# Fitting an antibody to a helix and a strand on a DUF3194 protein

How does an antibody grip a surface where charged and greasy groups sit side by side? This site combines a helix, a beta strand and nearby loops, with glutamates and glutamines scattered among small hydrophobic residues. A binder has to cover the nonpolar parts without stranding polar groups away from water.

The target is a DUF3194 domain-containing protein from a Candidatus Verstraetearchaeota archaeon, and the binder is an antibody Fv. Every structure and outcome here comes from computation, and none has been measured.

Target sequence: MSLGQETVRQICEEAEKAARKFIFSKVKKRYIRNLIVEVLAEQSEEQGLQFTVSIELDVHPIFRGEIKKLVDEATNVALKVIDNNMKVLKHEEKASQRT

Starting design: VH: QVQLVQSGAEVKKPGSSVKVSCKASGGKSSSLAIGWVRQAPGQGLEWVGSVNSIFDTTNYARKFQGRVTITADKSSNIAYMELTSLRFEDTAVYYCARFEFRIIVSGSSYFYYYLAVWGQGTTVTVSS VL: QSALTQPPSASGSPGQSVTISCTGTYNDIGYGDAVSWYQQHAGKVPKLMIFEVSKRPSGVPDRFSGSKSGNTASLTVSGLQAEDEADYYCSSSISDNGVGVFGGGTKLTVL

Predicted starting complex, target first:
């Protein structure tokens, strides 16, 4: 198995799970009316490999004042997972090339 | 706009090898993601393999495993496909194409590869 | 990987709609949206017409559309024109190594 597609899939899965887990740590499930977490990875000629995180969160009205902040924080959790995994990939690639 | 230009036609004997080149130009990205597809006379399209320079990986269709080597030279933006132990049935047009992929994860995972830009093809004729 | 099954030919008169099928397994077609369609005129290189089941690249007319149901993907050409006469190939790219599978091709004739 190559490090390409499967590795990127695993990064996306880890990021999706981390964002979802973060939201569940802040809001009880019974107050969540809708939660969609989507992580997209695209490989294109013009942009190379890019990741996009999209989160839709709808909660009971009593918590509406905090929704934007929660979504922003959960997005950053997912992006941090992506960034950390990409740093590890680049570090391992450079170490391999030096030998 | 990306363009792919392939090396010229080859006439080869059975048992020999052929190496086809595919030069990418006009693109912005330094990454080289090239799939190789062949088409025998009067036949359909068939995957041979691919190279992805982002992850320095190569992959081969099971039918060609052991006989094909696909490489990429990022500094020159040229990908190569070498096929060894040639047989009469390897007579075909060999295309390179730039593949792109998308991965979407939302509960389930979905993988999408497609061949966006094609080279002009290289005819390889295996004849005694 | 297993080949995708397409009818060897299809035909229609100008202005009609023609649908070309592409049947595979759950892993090839039913799971996800990994189907693409390529058009190849005689003596020419293939051209991407549809990706992700139903998306059209820039420059492809909207009379080309794609869909799927279960393990069968479909390419529909509406308002059939003479220049649509070509071979059409479906492909599935769910492979995790950048190597996909093609259907056997369908020769579309415009009557």
């Amino acid at each position: 198995m190559s490090l390409g597609q499967e590795t990127v899939r695993q990064i996306c899965e880890e990021a999706e799970k981390a964002a979802r887990k973060f939201i569940f740590s802040k809001v009880k499930k019974r107050y969540i009316r809708n939660l969609i977490v989507e992580v997209l990875a695209e490989q294109s000629e013009e942009q190379g490999l890019q990741f996009t995180v999209s989160i839709e969160l709808d909660v009971h009205p009593i918590f509406r004042g905090e929704i934007k902040k929660l979504v922003d924080e959960a997005t950053n959790v997912a992006l941090k997972v992506i960034d950390n995994n990409m740093k590890v990939l680049k570090h391992e690639e450079k170490a391999s090339q030096r030998t | 706009q990306v363009q792919l230009v392939q090396s010229g036609a080859e006439v080869k004997k059975p048992g020999s090898s052929v190496k086809v080149s595919c030069k990418a130009s006009g693109g912005k990205s330094s990454s080289l993601a090239i799939g190789w597809v062949r088409q025998a006379p009067g036949q359909g399209l068939e995957w041979v393999g691919s190279v992805n320079s982002i992850f320095d990986t190569t992959n081969y269709a099971r039918k060609f495993q052991g006989r094909v080597t696909i490489t990429a030279d990022k500094s020159s933006n040229i990908a190569y496909m070498e096929l060894t132990s040639l047989r009469f049935e390897d007579t075909a047009v060999y295309y390179c194409a730039r593949f792109e992929f998308r991965i979407i994860v939302s509960g389930s995972s979905y993988f999408y590869y497609y061949l966006a830009v094609w080279g002009q093809g290289t005819t390889v004729t295996v004849s005694s | 990987q297993s080949a995708l099954t397409q009818p060897p030919s299809a035909s229609g008169s100008p202005g009609q709609s023609v649908t070309i099928s592409c049947t595979g397994t759950y892993n090839d077609i039913g799971y996800g949206d990994a189907v693409s369609w390529y058009q190849q005129h005689a003596g020419k290189v293939p051209k991407l017409m549809i990706f992700e089941v139903s998306k059209r690249p820039s420059g492809v007319p909207d009379r080309f559309s794609g869909s799927k149901s279960g393990n069968t993907a479909s390419l529909t050409v509406s308002g059939l024109q003479a220049e649509d006469e070509a071979d059409y190939y479906c492909s599935s790219s769910i492979s995790d190594n950048g190597v996909g599978v093609f259907g056997g091709g369908t020769k579309l004739t415009v009557l």

The prefixes H: and L: mark the antibody's heavy and light chains, and residues without a prefix belong to the target. Numbering runs sequentially along each chain rather than following an antibody scheme. Each candidate is built from the running best and compared with it. At first that is the starting design, which has no reliably modelled position on the target.

## 1. H:S106Y

This substitution puts a large aromatic ring in place of a small serine in CDR-H3, the third heavy-chain binding loop. With no reliable starting pose, the serine has no identifiable partners.

The change is predicted to destabilize the complex and is dropped. The tyrosine variant also lacks a dependable pose, so contacts cannot explain the result.

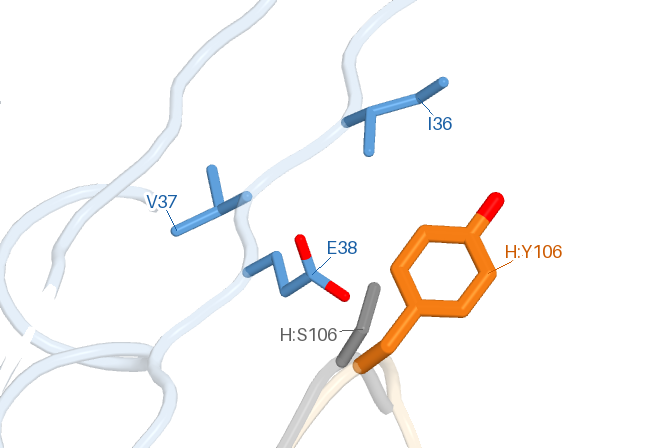
H:S106Y near target I36, V37 and E38, with the old side chain gray, the new one orange and target residues blue. These views use one predicted model apiece and draw its polar contacts as dashes; only those that persist from model to model count as bonds in the text.

## 2. H:R102Y

Also in CDR-H3, an arginine with no assignable contacts trades its positive charge for a neutral ring.

Tyrosine is predicted to destabilize the complex, so the arginine stays. Losing a positive charge could be unhelpful against an acidic surface, but the pose is too uncertain to tell.

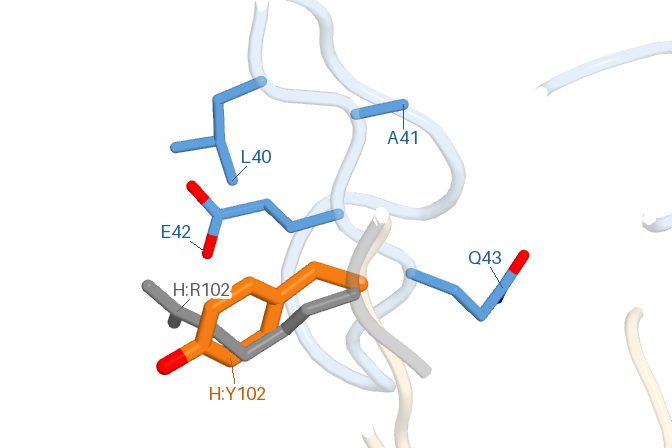
H:R102Y beside target L40, A41, E42 and Q43.

## 3. H:S29D + H:F111L

CDR-H1 gains a negative charge, while a CDR-H3 phenylalanine shrinks to leucine. Neither original residue can be placed against the target.

Together they are predicted to destabilize the complex and are discarded. The binding position remains unresolved, and the two effects cannot be separated.

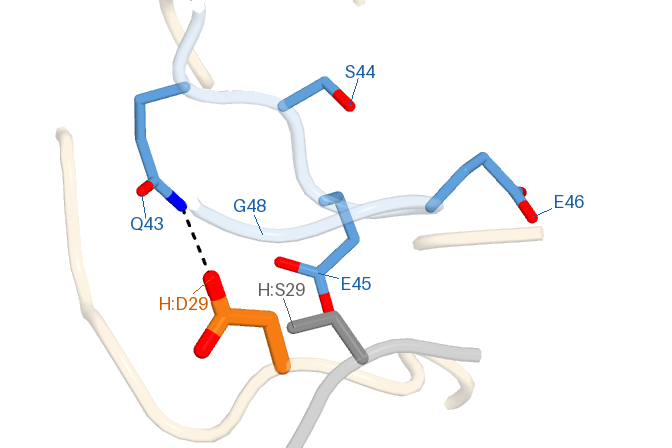
H:S29D with target Q43, S44, E45 and E46.

## 4. H:F101L

Another CDR-H3 phenylalanine, also without defined partners, becomes leucine, which is still hydrophobic but smaller and branched.

This substitution is predicted to stabilize the complex greatly, and the candidate becomes the running best. A well-defined pose appears, with H:L101 resting against Q5 of the helix and forming a backbone-to-backbone hydrogen bond with Q43 of the strand. Phenylalanine has the same backbone groups, so the likely difference is fit: the smaller side chain may let the loop get close enough to pair with the strand.

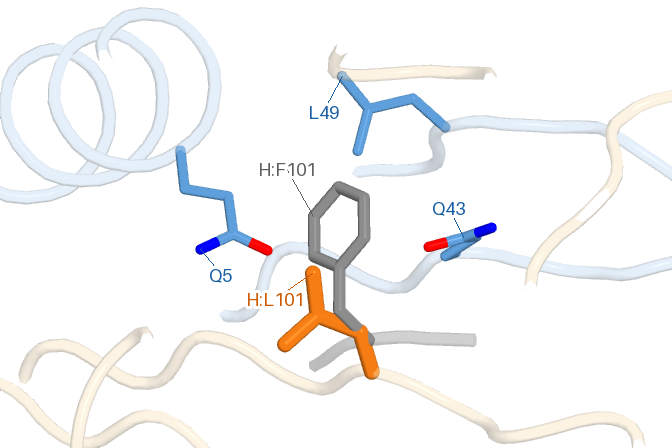
H:F101L among target Q5, Q43 and L49.

## 5. H:S29I + H:F111Y

H:S29 lies against E45, and their backbones share a hydrogen bond. H:F111 covers Q5 and R9 on the helix. The candidate gives the first position a branched hydrocarbon and the second an added hydroxyl.

The pair is predicted to destabilize the complex severely and is set aside. The model no longer settles on a pose. Isoleucine may crowd the backbone contact, or the hydroxyl may fit poorly against the helix.

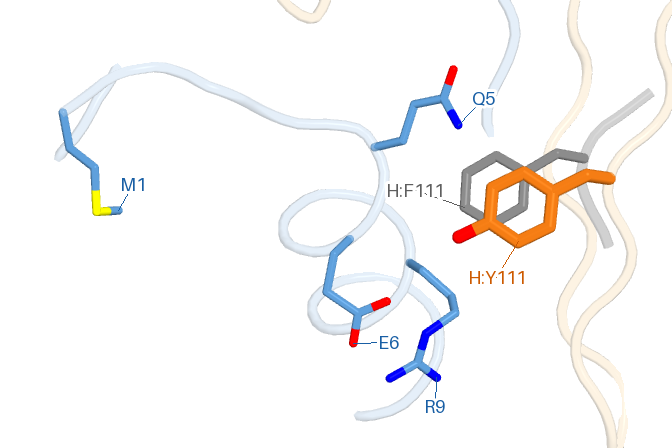
H:F111Y near target Q5, E6 and R9.

## 6. H:S29R + H:R102N

Here the serine beside E45 becomes arginine. Meanwhile H:R102, which leans on L40 and forms a salt bridge with E42, becomes asparagine.

The complex is predicted to be strongly destabilized, and neither substitution is kept. No reliable pose survives. Asparagine is too short and too neutral to reproduce the salt bridge, and a new positive charge in CDR-H1 evidently does not compensate. Its bulk might even add to the problem.

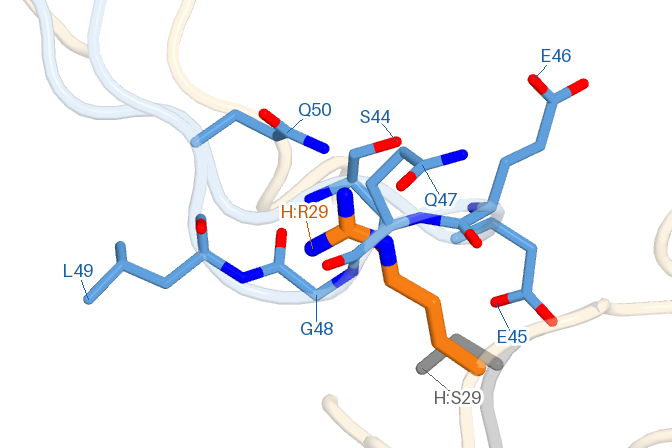
H:S29R, laid onto the earlier design's pose, near target S44, E45, E46 and Q47.

## 7. H:S109R

H:S109, in CDR-H3, sits against R9 and hydrogen-bonds to it. The substitution installs a long, positively charged side chain.

Arginine is predicted to destabilize the complex sharply, so serine remains. The pose becomes uncertain, plausibly because a small hydrogen-bond partner has given way to a bulky group that repels R9.

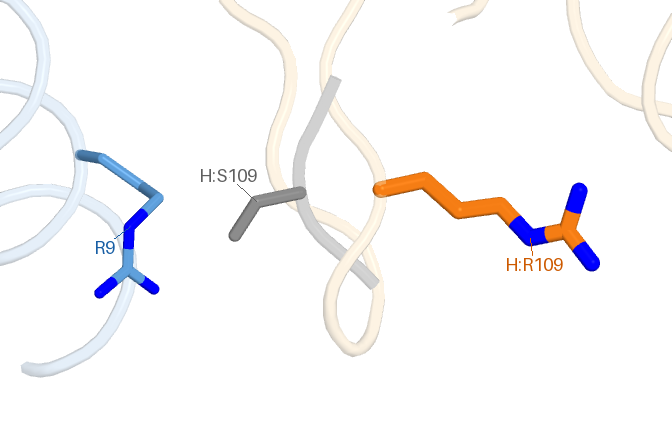
H:S109R next to target R9.

## 8. H:A33T

H:A33, in CDR-H1, only grazes Q43. Threonine adds a hydroxyl and a methyl group.

The prediction is a large destabilization of the complex, and the candidate is dropped. H:T33 does press against Q43 and hydrogen-bond to it, but the bond between H:S109 and R9 disappears. The extra bulk may shift the antibody, gaining a local contact at the expense of the overall fit.

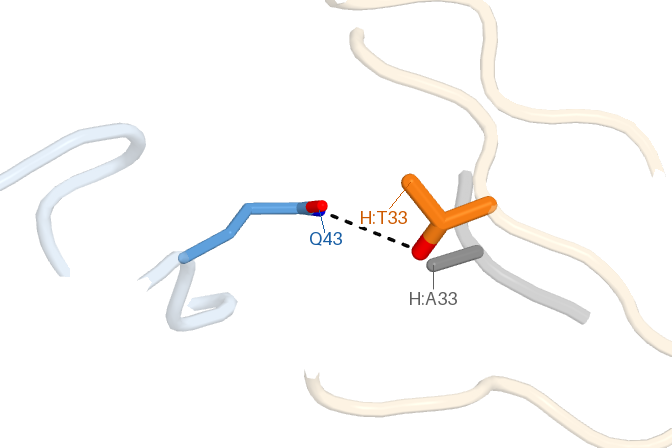
H:A33T beside target Q43.

## 9. H:S29G

This candidate removes the side chain of H:S29, the residue that contacts E45 and bonds to its backbone.

Glycine is predicted to stabilize the complex, making this the running best. H:G29 only brushes E45, so added contact is not the explanation. Glycine allows backbone angles that other residues resist, which may let CDR-H1 sit more comfortably. That would fit the poor showing of larger residues here, although each came with a second substitution.

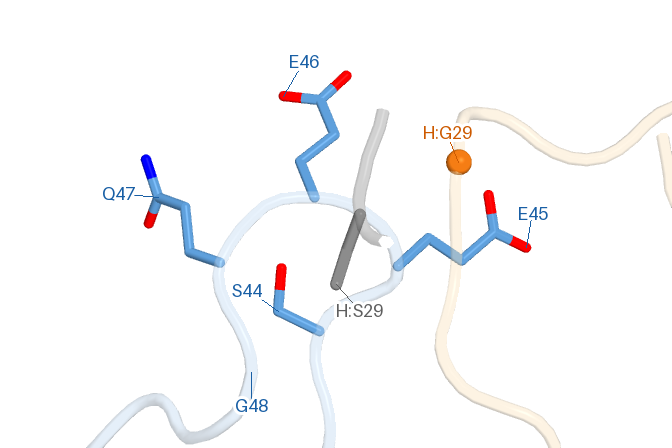
H:S29G alongside target S44, E45, E46 and Q47.

## 10. H:N52D + H:I103V

H:N52, in CDR-H2, hydrogen-bonds to Q43. H:I103, in CDR-H3, touches V8, R9 and A41 and pairs with the backbone of A41. One substitution turns an amide into an acid, and the other removes a single carbon.

Modest as they look, they are predicted to destabilize the complex heavily and are not retained. The binder has no dependable placement. Aspartate loses the amide's hydrogen-bond donor, and valine may underfill the space between helix and strand. Either could be responsible.

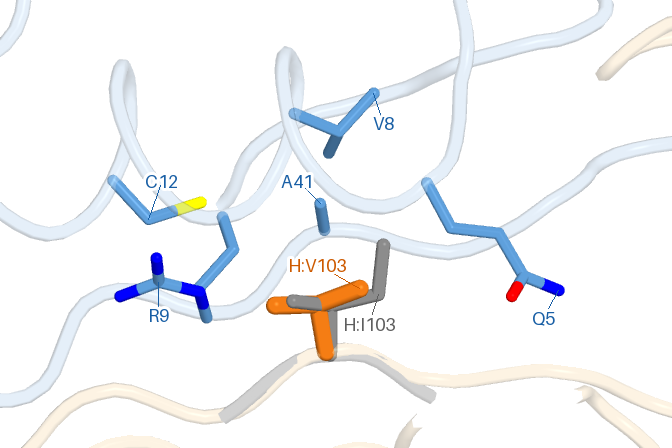
H:I103V among target V8, R9, C12 and A41.

## 11. H:S109R

This substitution returns, now with glycine at H:29. In this background H:S109 hydrogen-bonds to both R9 and E13 and rests against E13.

Again the complex is predicted to be greatly destabilized, and serine stays. The defined pose is lost. E13 might look like a salt-bridge partner, but crowding and repulsion from R9 probably outweigh that opportunity.

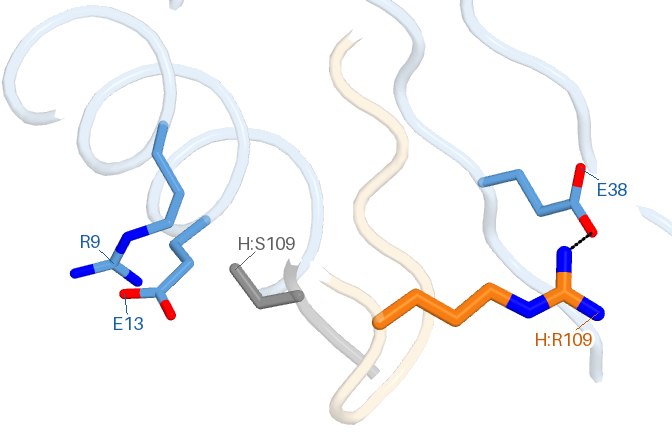
H:S109R with target R9, E13 and E38.

## 12. H:F55K

H:F55, in CDR-H2, spreads its ring across L3, G4, Q5, V8 and L49. Lysine offers a flexible chain with a charged tip.

It is predicted to destabilize the complex drastically and is discarded. No convincing pose remains. This patch is largely nonpolar, so lysine probably covers it poorly and finds no partner for its charge.

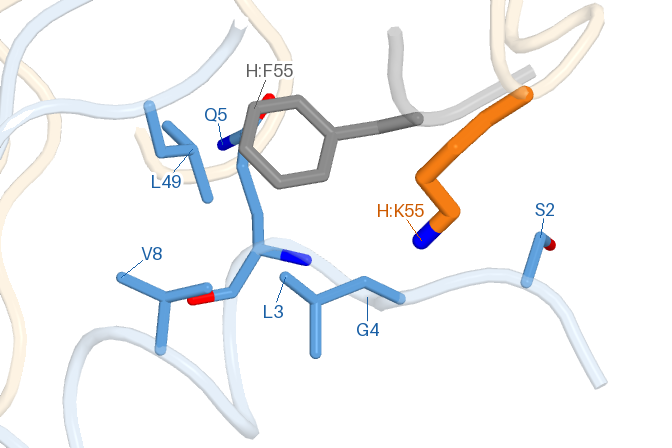
H:F55K, laid onto the earlier design's pose, near target L3, G4, Q5, V8 and L49.

## 13. H:I54M + L:G100I

H:I54, in CDR-H2, contacts Q43 and G48, and becomes the longer, more flexible methionine. L:G100, in CDR-L3, has no consistent target contact and becomes isoleucine.

The combination is predicted to stabilize the complex, and both substitutions enter the running best. H:M54 keeps the old partners and reaches L49, while L:I100 still makes no lasting contact. Elsewhere, H:V2 meets E45 and H:S109 settles against R9 but loses its bond to E13. Close contacts between H:L101 and Q43 and between H:I103 and A41 also fade.

Methionine's reach toward a hydrophobic neighbor is an appealing explanation, but the light-chain substitution could act indirectly, so neither earns sole credit.

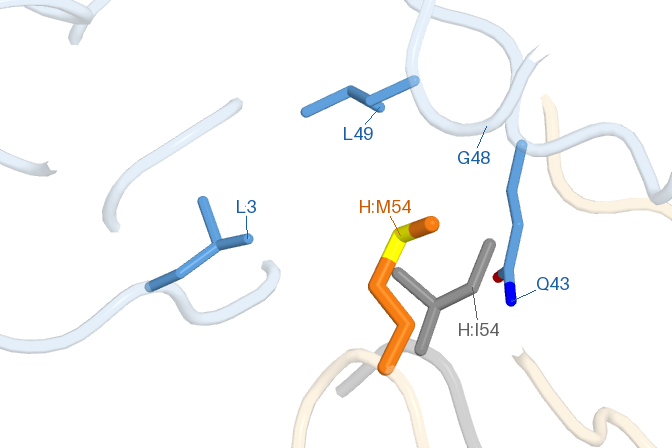
H:I54M among target L3, Q43, G48 and L49.

## 14. H:F55Y + H:S106L

H:F55, now lying over L3, G4, Q5 and V8, gains a hydroxyl. H:S106, which touches E38 and hydrogen-bonds to the backbone of V37, becomes leucine.

This pair is predicted to destabilize the complex and is left behind. Tyrosine keeps the same partners and leucine still touches E38, but the V37 bond is gone. That loss is a plausible cause, though a hydroxyl on the nonpolar patch could also carry a cost.

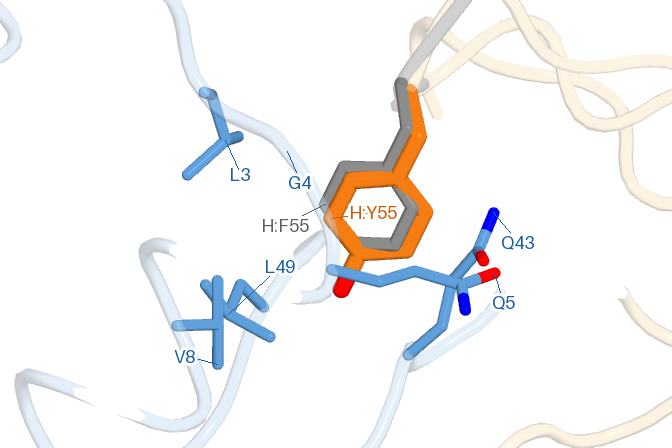
H:F55Y over target L3, G4, Q5 and V8.

## 15. H:F55W + H:S109G

The same phenylalanine grows into tryptophan, while H:S109 gives up the side chain that contacts and hydrogen-bonds to R9.

A large destabilization of the complex is predicted, so the running best stands. H:W55 retains L3, G4 and Q5 but misses V8, and H:G109 has no persistent contact. A new hydrogen bond from the backbone of H:G107 to E16 does not make up the difference. An ill-fitting ring and the lost hold on R9 may both contribute.

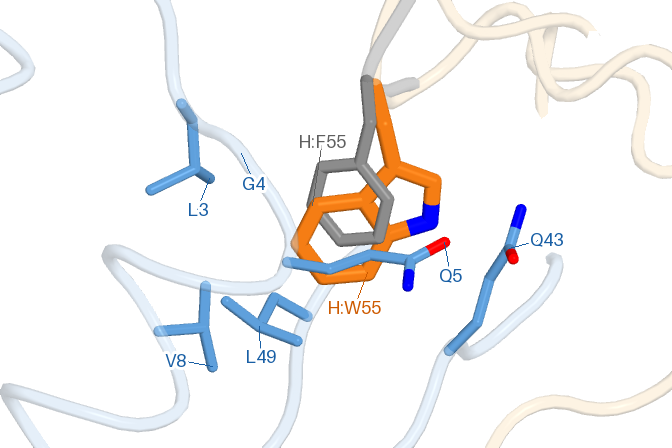
H:F55W over target L3, G4, Q5 and V8.

## 16. H:I103L

H:I103 lies against V8 and R9 and shares a backbone hydrogen bond with A41. Leucine has the same atoms, with its branch one carbon farther out.

The swap is predicted to destabilize the complex substantially, and isoleucine is kept. H:L103 preserves those interactions and adds side-on contact with C12 and A41. H:S109 gains hydrogen bonds to E13 and, through the backbone, R9, but no longer nestles against R9, while H:I104 loses L40.

The contacts do not clearly explain so large a penalty. Isoleucine's early branch favors an extended backbone, which may support strand pairing. Valine shares that branch, so length could matter too, though it was never tested alone.

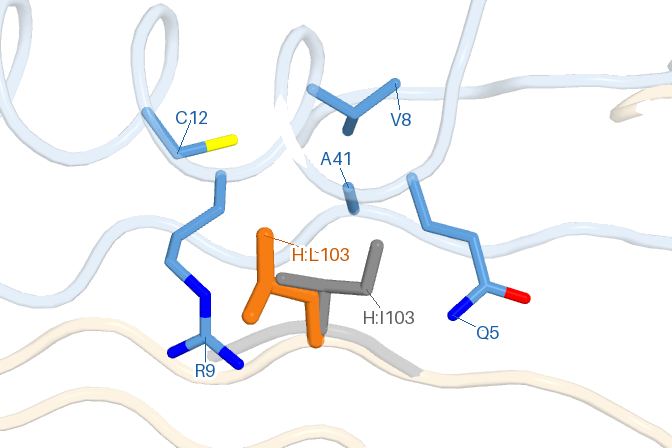
H:I103L among target V8, R9, C12 and A41.

## 17. H:N52Y + H:F111R

A bulky ring replaces H:N52, the hydrogen-bond partner of Q43. Arginine replaces H:F111, which covers Q5 and R9.

These substitutions are predicted to destabilize the complex severely and are not carried forward. The antibody can no longer be placed reliably. Tyrosine may crowd Q43, and arginine may repel R9, but their shares cannot be separated.

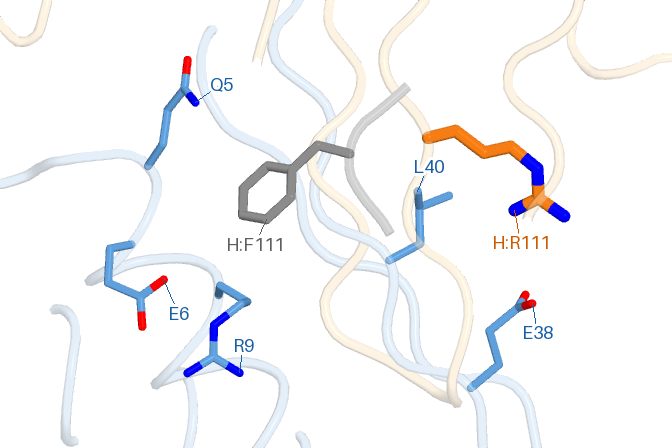
H:F111R, laid onto the earlier design's pose, near target Q5, E6 and R9.

## The final design

The overall best is candidate 13, carrying H:S29G + H:I54M + H:F101L + L:G100I. It has a confidently modelled interface and is predicted to form a far more stable complex than the starting design.

Final design: VH: QVQLVQSGAEVKKPGSSVKVSCKASGGKGSSLAIGWVRQAPGQGLEWVGSVNSMFDTTNYARKFQGRVTITADKSSNIAYMELTSLRFEDTAVYYCARFELRIIVSGSSYFYYYLAVWGQGTTVTVSS VL: QSALTQPPSASGSPGQSVTISCTGTYNDIGYGDAVSWYQQHAGKVPKLMIFEVSKRPSGVPDRFSGSKSGNTASLTVSGLQAEDEADYYCSSSISDNGVIVFGGGTKLTVL

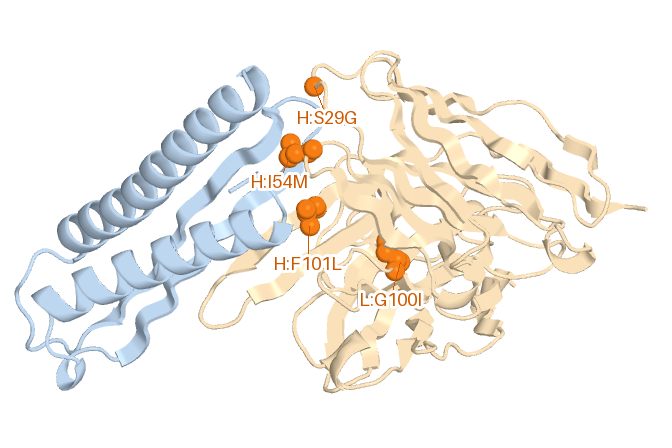
The final complex, with the target pale blue, the binder pale orange and side chains that differ from the start shown as orange spheres.

## What this target wants from a binder

The predictions favor a CDR-H3 that pairs with the target's strand while laying hydrophobic side chains against its helix. H:L101, H:I103 and H:V105 make backbone hydrogen bonds with Q43, A41 and V39, and their side chains meet the helix from Q5 to E16. Shape matters here, with leucine preferred over phenylalanine at H:101 and isoleucine over leucine at H:103. H:I104 covers E38 and L40.

Around this core, the models favor phenylalanine at H:55 on the patch around L3 and V8, with methionine at H:54 reaching L49, although its benefit was not isolated. H:F111 covers Q5 and R9, and H:Y113 hydrogen-bonds to Q5. Compact polar residues supply further bonds: H:N52 to Q43, H:S106 to V37 and H:S109 to R9.

Positive charge appears useful where it has a clear partner, as with H:R102 at E42 and H:R98 at E45. Glycine suits H:29, which in the final model bonds to the backbone of E45.

The predictions argue against positive charge beside R9, lysine on the nonpolar patch and the extra bulk of threonine at H:33. They also favor preserving the fit of the whole loop over collecting additional contacts.